# Design review: a nanobody against a DUF2493 domain-containing protein

The target is a DUF2493 domain-containing protein.

Target sequence: MKLIIAGSRNFTDYQKLKTECSQFLQGHKNIEIVSGGHYKGADRLGIQYAKEKGFNLIKFPAEWNKFGKAAGPKRNKEMARYADALIVFWDGKSKGTKSMINLAKKEGLKIKIIFYINQS

Starting nanobody, numbered sequentially along the chain: EVQLVESGGGLVQPGGSLRLSCAASGRTEGLNIMAWYRQAPGKGRELVAGIIGVGITKYADSVKGRFTISRDNAKNTLYLQMNSLRPEDTAVYYCAASSREIQINFEFRESLFDYWGQGTLVTVSS

Modelled complex:
């Protein structure tokens, strides 16, 4: 099972991420975590989760110097083509997260959306 | 508690248009999943269109290309623009909302919706 863990950059709830990812992966074998490699938010916590559980990890960093503002969408498309599933932590508003969901839908991935409310 | 109030129903001729509105009030924070359902006389209630977050949408095949679901988060209002109306669109239309934190594969089962409006009647007739 190749699982993308993605979401908004302001998501900080590691315990929620751990609970939801572990439940999603129940009964699956040969786990590989797929990440965009961002240093904040759901990407960072997903990398932390893979390390804590000892799962294989593959990163798809955006090549900003090579592709400019198209780097994020291009990287997300590559992840969607590589992976089997997406779990995403979304405030319901982030456009980057909406784009990742749409790409995963287009590629026929199994998708689980976890909504959260930004803490003030 | 969330309250949903539909408006915009009425009598329209075939080929006509209507715009339904659904005003949400109360504790609306976190209502990321909303939908329109309809129930024709003698039939079960069926999904018309659903919306997730700021605009991931799903439509029943029977309404694709004719109906558009949209949402104004600032006004907590859900819309259904209905064009090219046909007699088989005659039904009571219901607004539905979910406070659930999880959505799987864009499934819009009735059991996922905790809040329902009273319904608004749309009649398409010559």

All structures and outcomes here are computed predictions, and none has been checked by experiment.

## Round 1: G55L

G55L puts leucine in place of a CDR2 glycine that grazes target K98. The variant ranks far lower than the starting design, which remains the running best. It has no reliable placement on the target, possibly because the loop needs glycine's small size or backbone freedom.

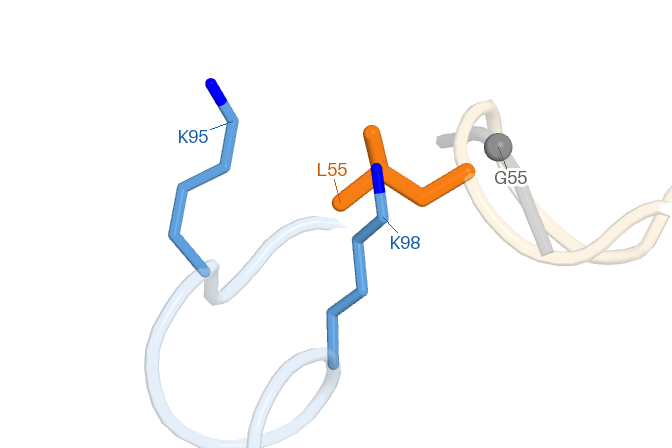
G55L overlaid on the earlier pose near target K95 and K98, with the old residue gray, the new one orange and the target's blue. Dashes in these pictures mark polar contacts in a single prediction; only those that persist from model to model count as bonds in the text.

## Round 2: I52L

CDR2 residue I52, which rests against target F115, becomes leucine. Predicted binding is far worse, and no trustworthy complex emerges. Size and hydrophobicity hardly change, so isoleucine's branching close to the backbone may be what matters.

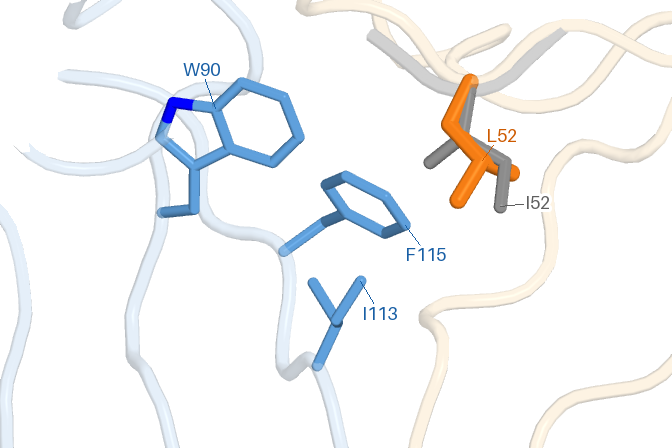
I52L overlaid on the earlier pose, with target W90, I113 and F115.

## Round 3: N32H

In CDR1, N32H changes another neighbor of target F115. The ranking is essentially unchanged, and the replacement is not kept. Histidine also lies against F115, suggesting that either polar side chain can supply this contact.

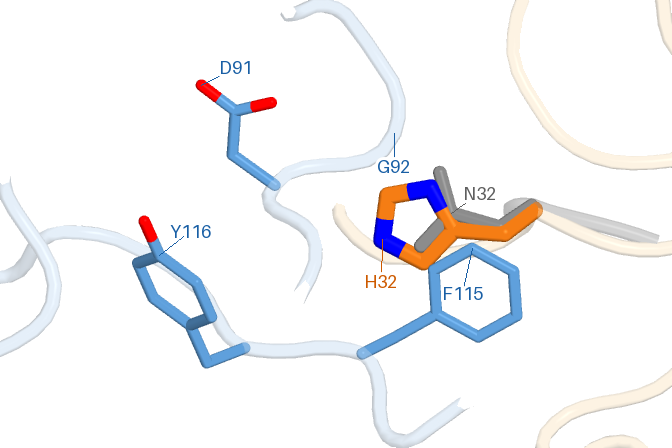
N32H beside target D91, G92, F115 and Y116.

## Round 4: I102W

I102W enlarges a CDR3 side chain that contacts target K112 and I114. This is predicted to impair binding severely. The nanobody's position becomes uncertain, perhaps because the indole ring cannot fit where isoleucine sits.

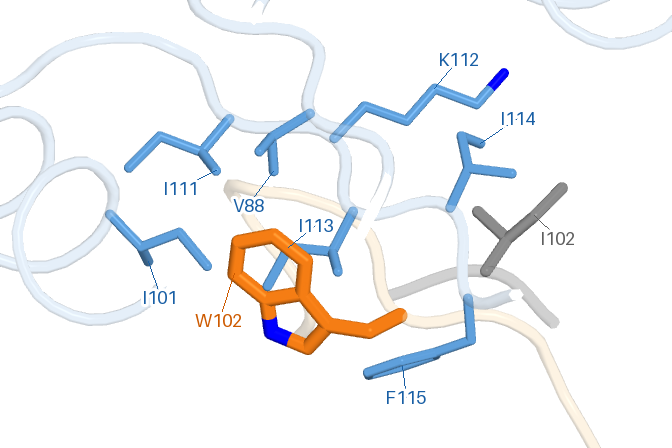
I102W overlaid on the earlier pose, along target I111 to F115.

## Round 5: G55Q

G55Q places glutamine at the CDR2 glycine that brushes target K98. The design ranks far lower and lacks a dependable pose. Since polar glutamine fares like nonpolar leucine, the likely problem is losing glycine itself.

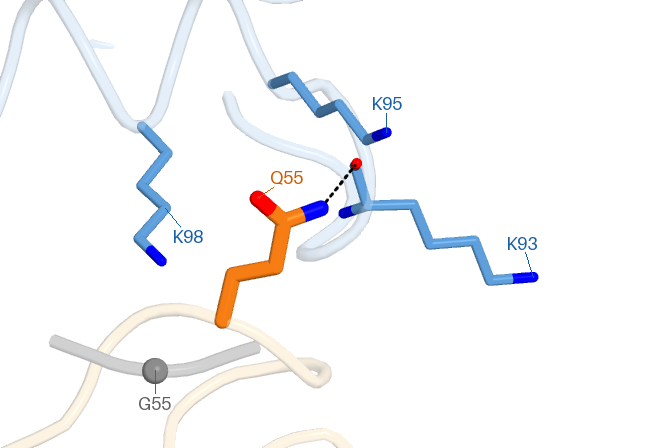
G55Q near target K93, K95 and K98.

## Round 6: N105F

Phenylalanine replaces CDR3 residue N105, whose backbone and side chain both hydrogen-bond to the backbone of target I111. The variant is predicted to bind worse. Binder F105 now leans on target K110, and binder I104 on target K112, but these contacts apparently cannot repay the lost hydrogen bonds.

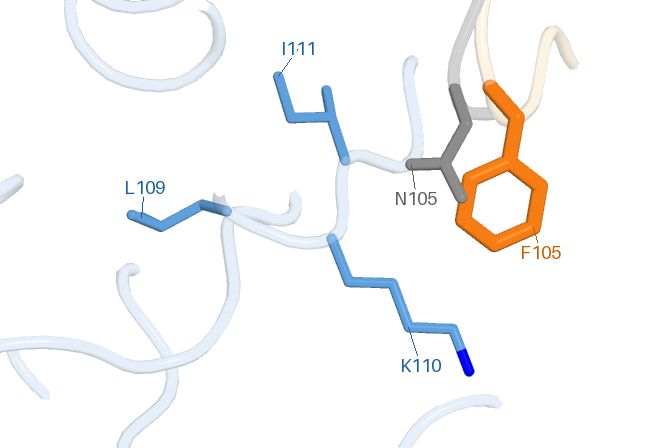
N105F with target L109, K110 and I111.

## Round 7: I33P

I33P introduces proline at a CDR1 position touching target F115. It ranks far below the running best, with no credible bound arrangement. Proline restricts the backbone and removes its amide hydrogen, which may distort the base of the loop.

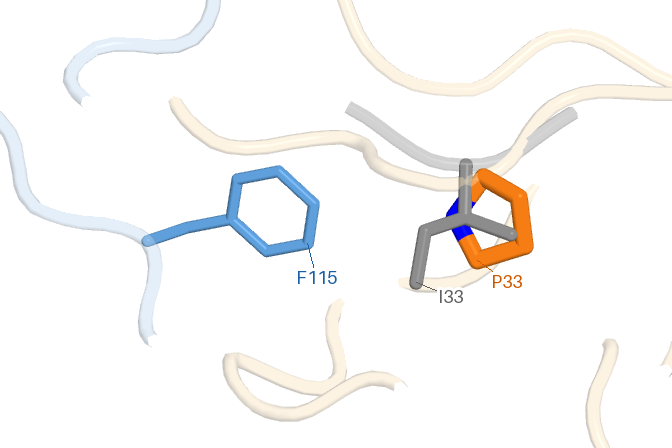
I33P beside target F115.

## Round 8: V54W

CDR2 residue V54, which contacts target K93 and shares a backbone hydrogen bond with target G92, becomes tryptophan. Binding is predicted to be much worse. No reliable pose results; the large ring plausibly keeps CDR2 from approaching this target loop.

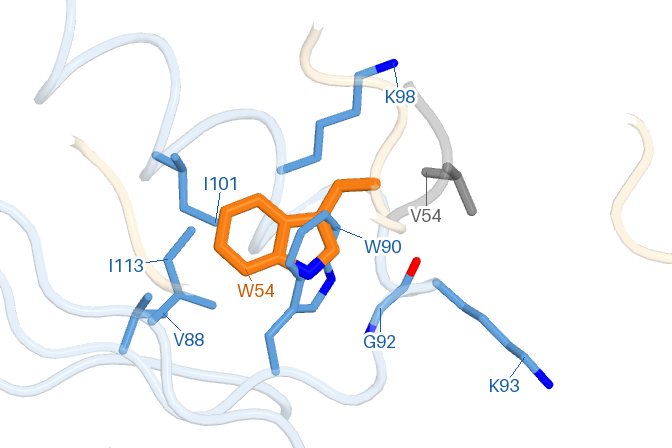
V54W overlaid on the earlier pose, near target W90, G92, K93 and K98.

## Round 9: F106Q

F106Q swaps in glutamine for the CDR3 ring lying against target I101, K105 and I111. The variant ranks far lower and cannot be placed with confidence. A polar amide is probably a poor cover for this largely hydrophobic patch.

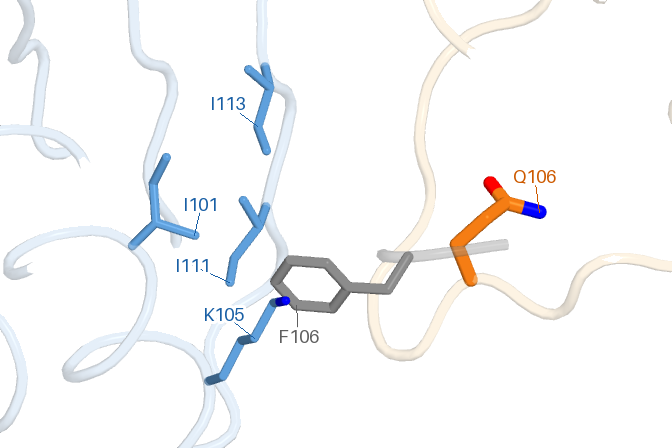
F106Q among target I101, K105, I111 and I113.

## Round 10: E101S

Serine replaces CDR3 residue E101, which forms a salt bridge with target K16 and a backbone hydrogen bond with target F115. E101S is predicted to improve binding, and this variant succeeds the starting design as the running best. The backbone bond survives while the salt bridge disappears, so the contacts do not explain the gain.

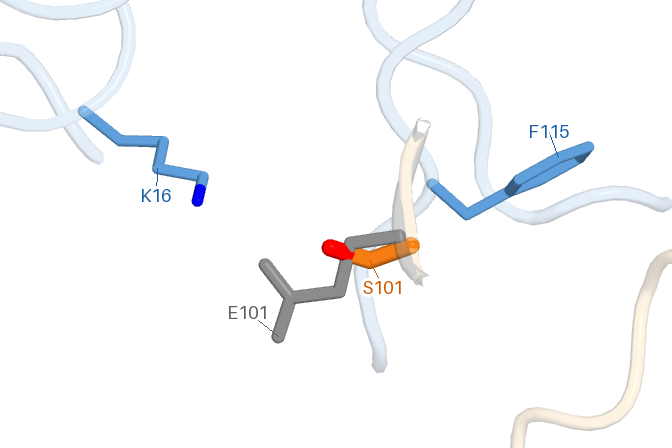
E101S with target K16 and F115.

## Round 11: K58E

K58E reverses the charge of a CDR2 residue that has no persistent contact with the target. It ranks higher and is carried forward with E101S. E58 forms a salt bridge with target K105, and binder I104 settles against target K112. Offering a negative charge to a lysine-bearing helix is the likely benefit.

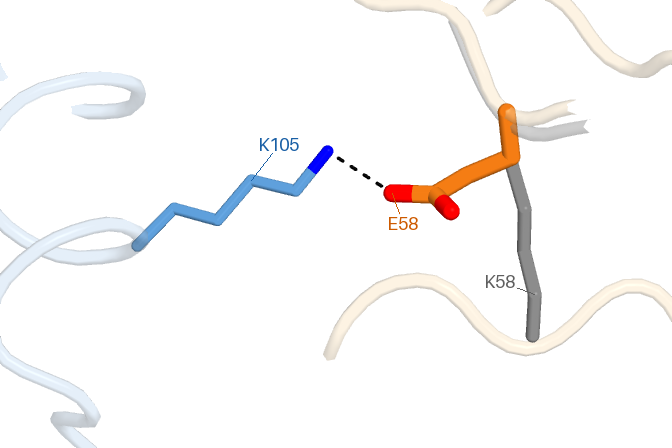
K58E beside target K105.

## Round 12: Q103L

CDR3 residue Q103, which rests on target I113 and pairs with its backbone, becomes leucine. The design is predicted to bind better, so Q103L joins the running best.

L103 keeps the backbone hydrogen bond but loses the packing. Elsewhere, binder I52, S101 and F106 gain packing against target W90, F115 and I113, respectively, while binder I104 eases away from target K112. The benefit may come from a resettling of the wider interface.

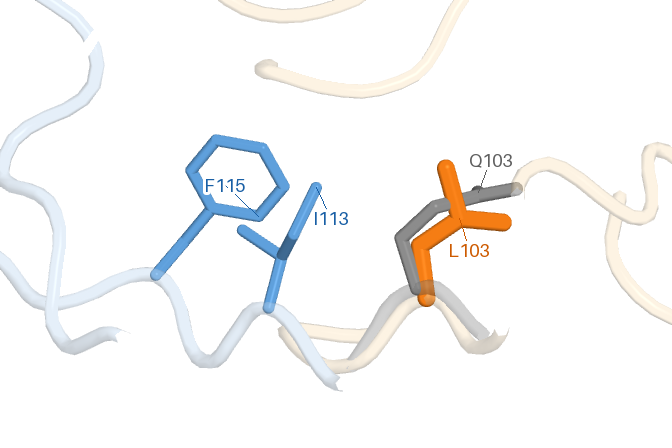
Q103L with target I113 and F115.

## Round 13: G30S

G30S adds a small side chain to a CDR1 glycine that skims target I117. Predicted binding holds level, and glycine stays. Serine's contact is just as faint, suggesting that this position contributes little directly.

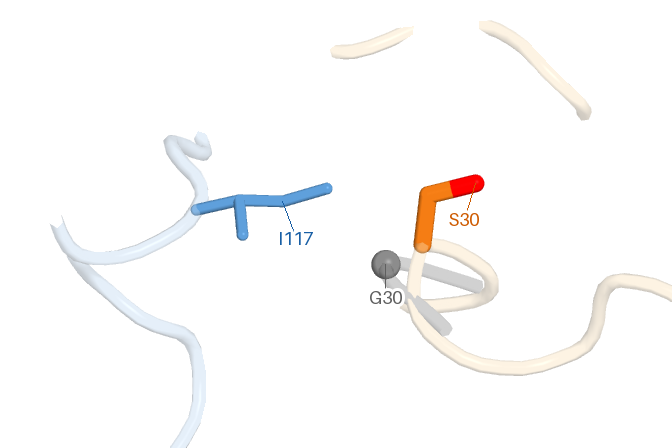
G30S near target I117.

## Round 14: F106M

Methionine replaces CDR3 residue F106, which now contacts target I101, K105, I111 and I113. The variant ranks about the same and is not adopted. M106 retains only the K105 contact. Taken with F106Q, this suggests that hydrophobic character matters more here than an aromatic ring.

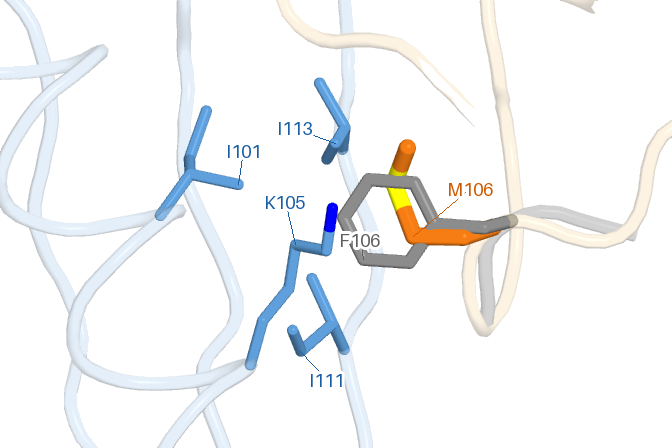
F106M among target I101, K105, I111 and I113.

## Round 15: I104Y

I104Y alters a CDR3 residue in light contact with target I111 and K112. There is no appreciable change in predicted binding, so the running best stands. Tyrosine lies along K112 and hydrogen-bonds to it, but the cost of displacing water may offset these additions.

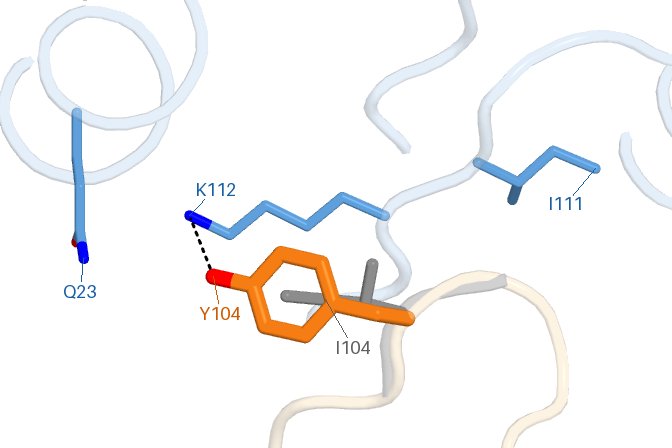
I104Y with target Q23, I111 and K112.

## Round 16: I56F

CDR2 residue I56, nestled among target W90, K98, I101 and N102, becomes phenylalanine. The replacement is predicted to impair binding greatly. F56 reaches the same residues, but binder I52 loses target W90, and the backbone of binder T57 loses its hydrogen bond to target K105. The larger ring probably pushes its neighbors out of position.

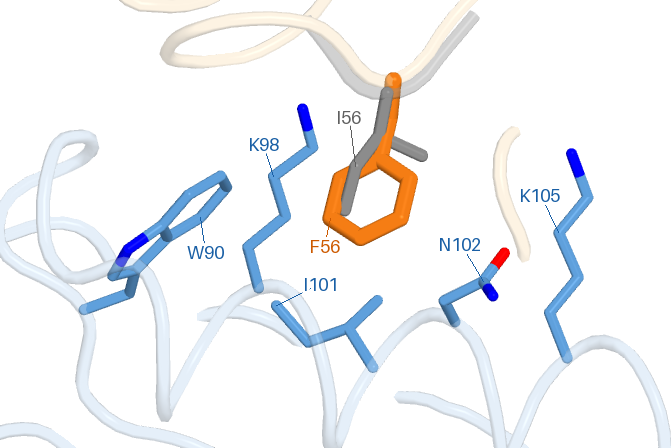
I56F among target W90, K98, I101, N102 and K105.

## Round 17: E29R

E29R reverses the charge of a CDR1 residue resting against target I117. It ranks alongside the running best and is not kept. Arginine trades that contact for a hydrogen bond to the backbone of target N118, so charge seems unimportant here.

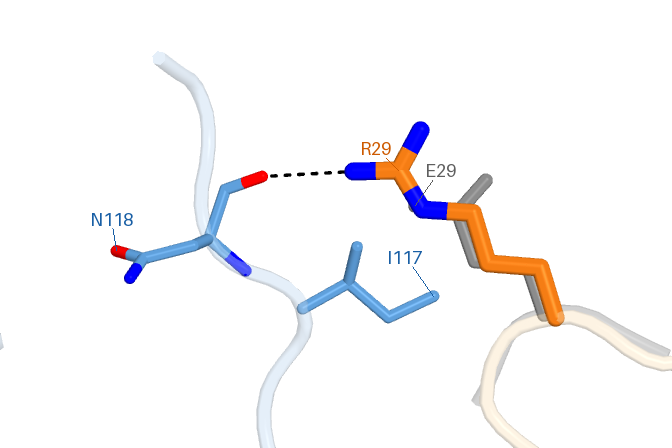
E29R near target I117 and N118.

## Round 18: G53L

Leucine replaces G53, a CDR2 residue in glancing contact with target W90, G92 and F115. The variant is predicted to bind far worse. L53 presses against target G92, while binder I52 loses target W90 and binder V54 loses its hold on target G92 and K93. Added bulk likely wedges the loops apart.

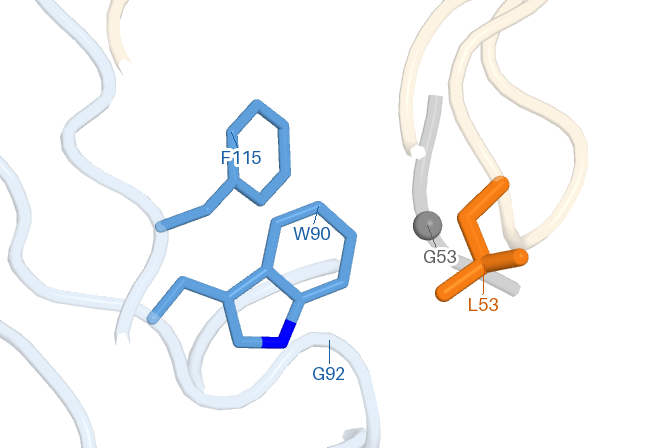
G53L with target W90, G92 and F115.

## What the target wants from a binder

The overall best design carries K58E, E101S and Q103L. It ranks far higher than the start, and its interface is predicted with confidence.

Final sequence: EVQLVESGGGLVQPGGSLRLSCAASGRTEGLNIMAWYRQAPGKGRELVAGIIGVGITEYADSVKGRFTISRDNAKNTLYLQMNSLRPEDTAVYYCAASSRSILINFEFRESLFDYWGQGTLVTVSS

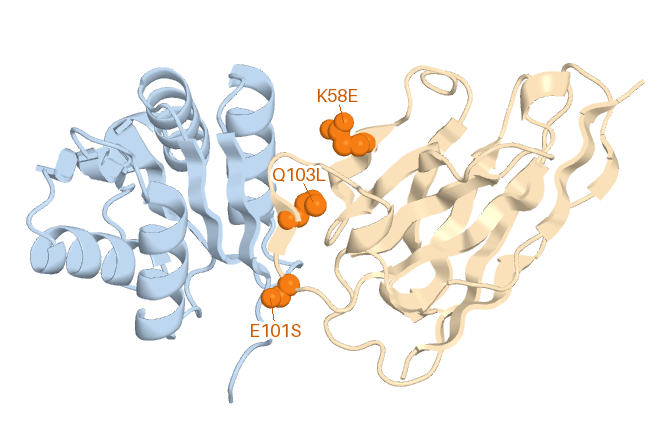
The final complex, with the target pale blue, the binder pale orange and the K58E, E101S and Q103L side chains as orange spheres.

The predictions favor a CDR3 that runs along the target's strand, with binder positions 101, 103 and 105 making backbone hydrogen bonds to target F115, I113 and I111. Serine, leucine and asparagine, respectively, are the preferred residues among those tried. Binder position 102 favors isoleucine over tryptophan, and 106 suits a hydrophobic side chain such as phenylalanine or methionine.

In CDR2, they favor a compact fit around target W90, G92 and the adjacent helix: glycine at 53 and 55, isoleucine at 52 and 56, valine at 54, and glutamate at 58 facing target K105. In CDR1, I33 is worth retaining against target F115, while positions 29, 30 and 32 tolerate the replacements tried.

The predictions argue against added bulk at binder positions 53 to 56 or 102, leucine at 52, proline at 33, phenylalanine at 105 and glutamine at 106.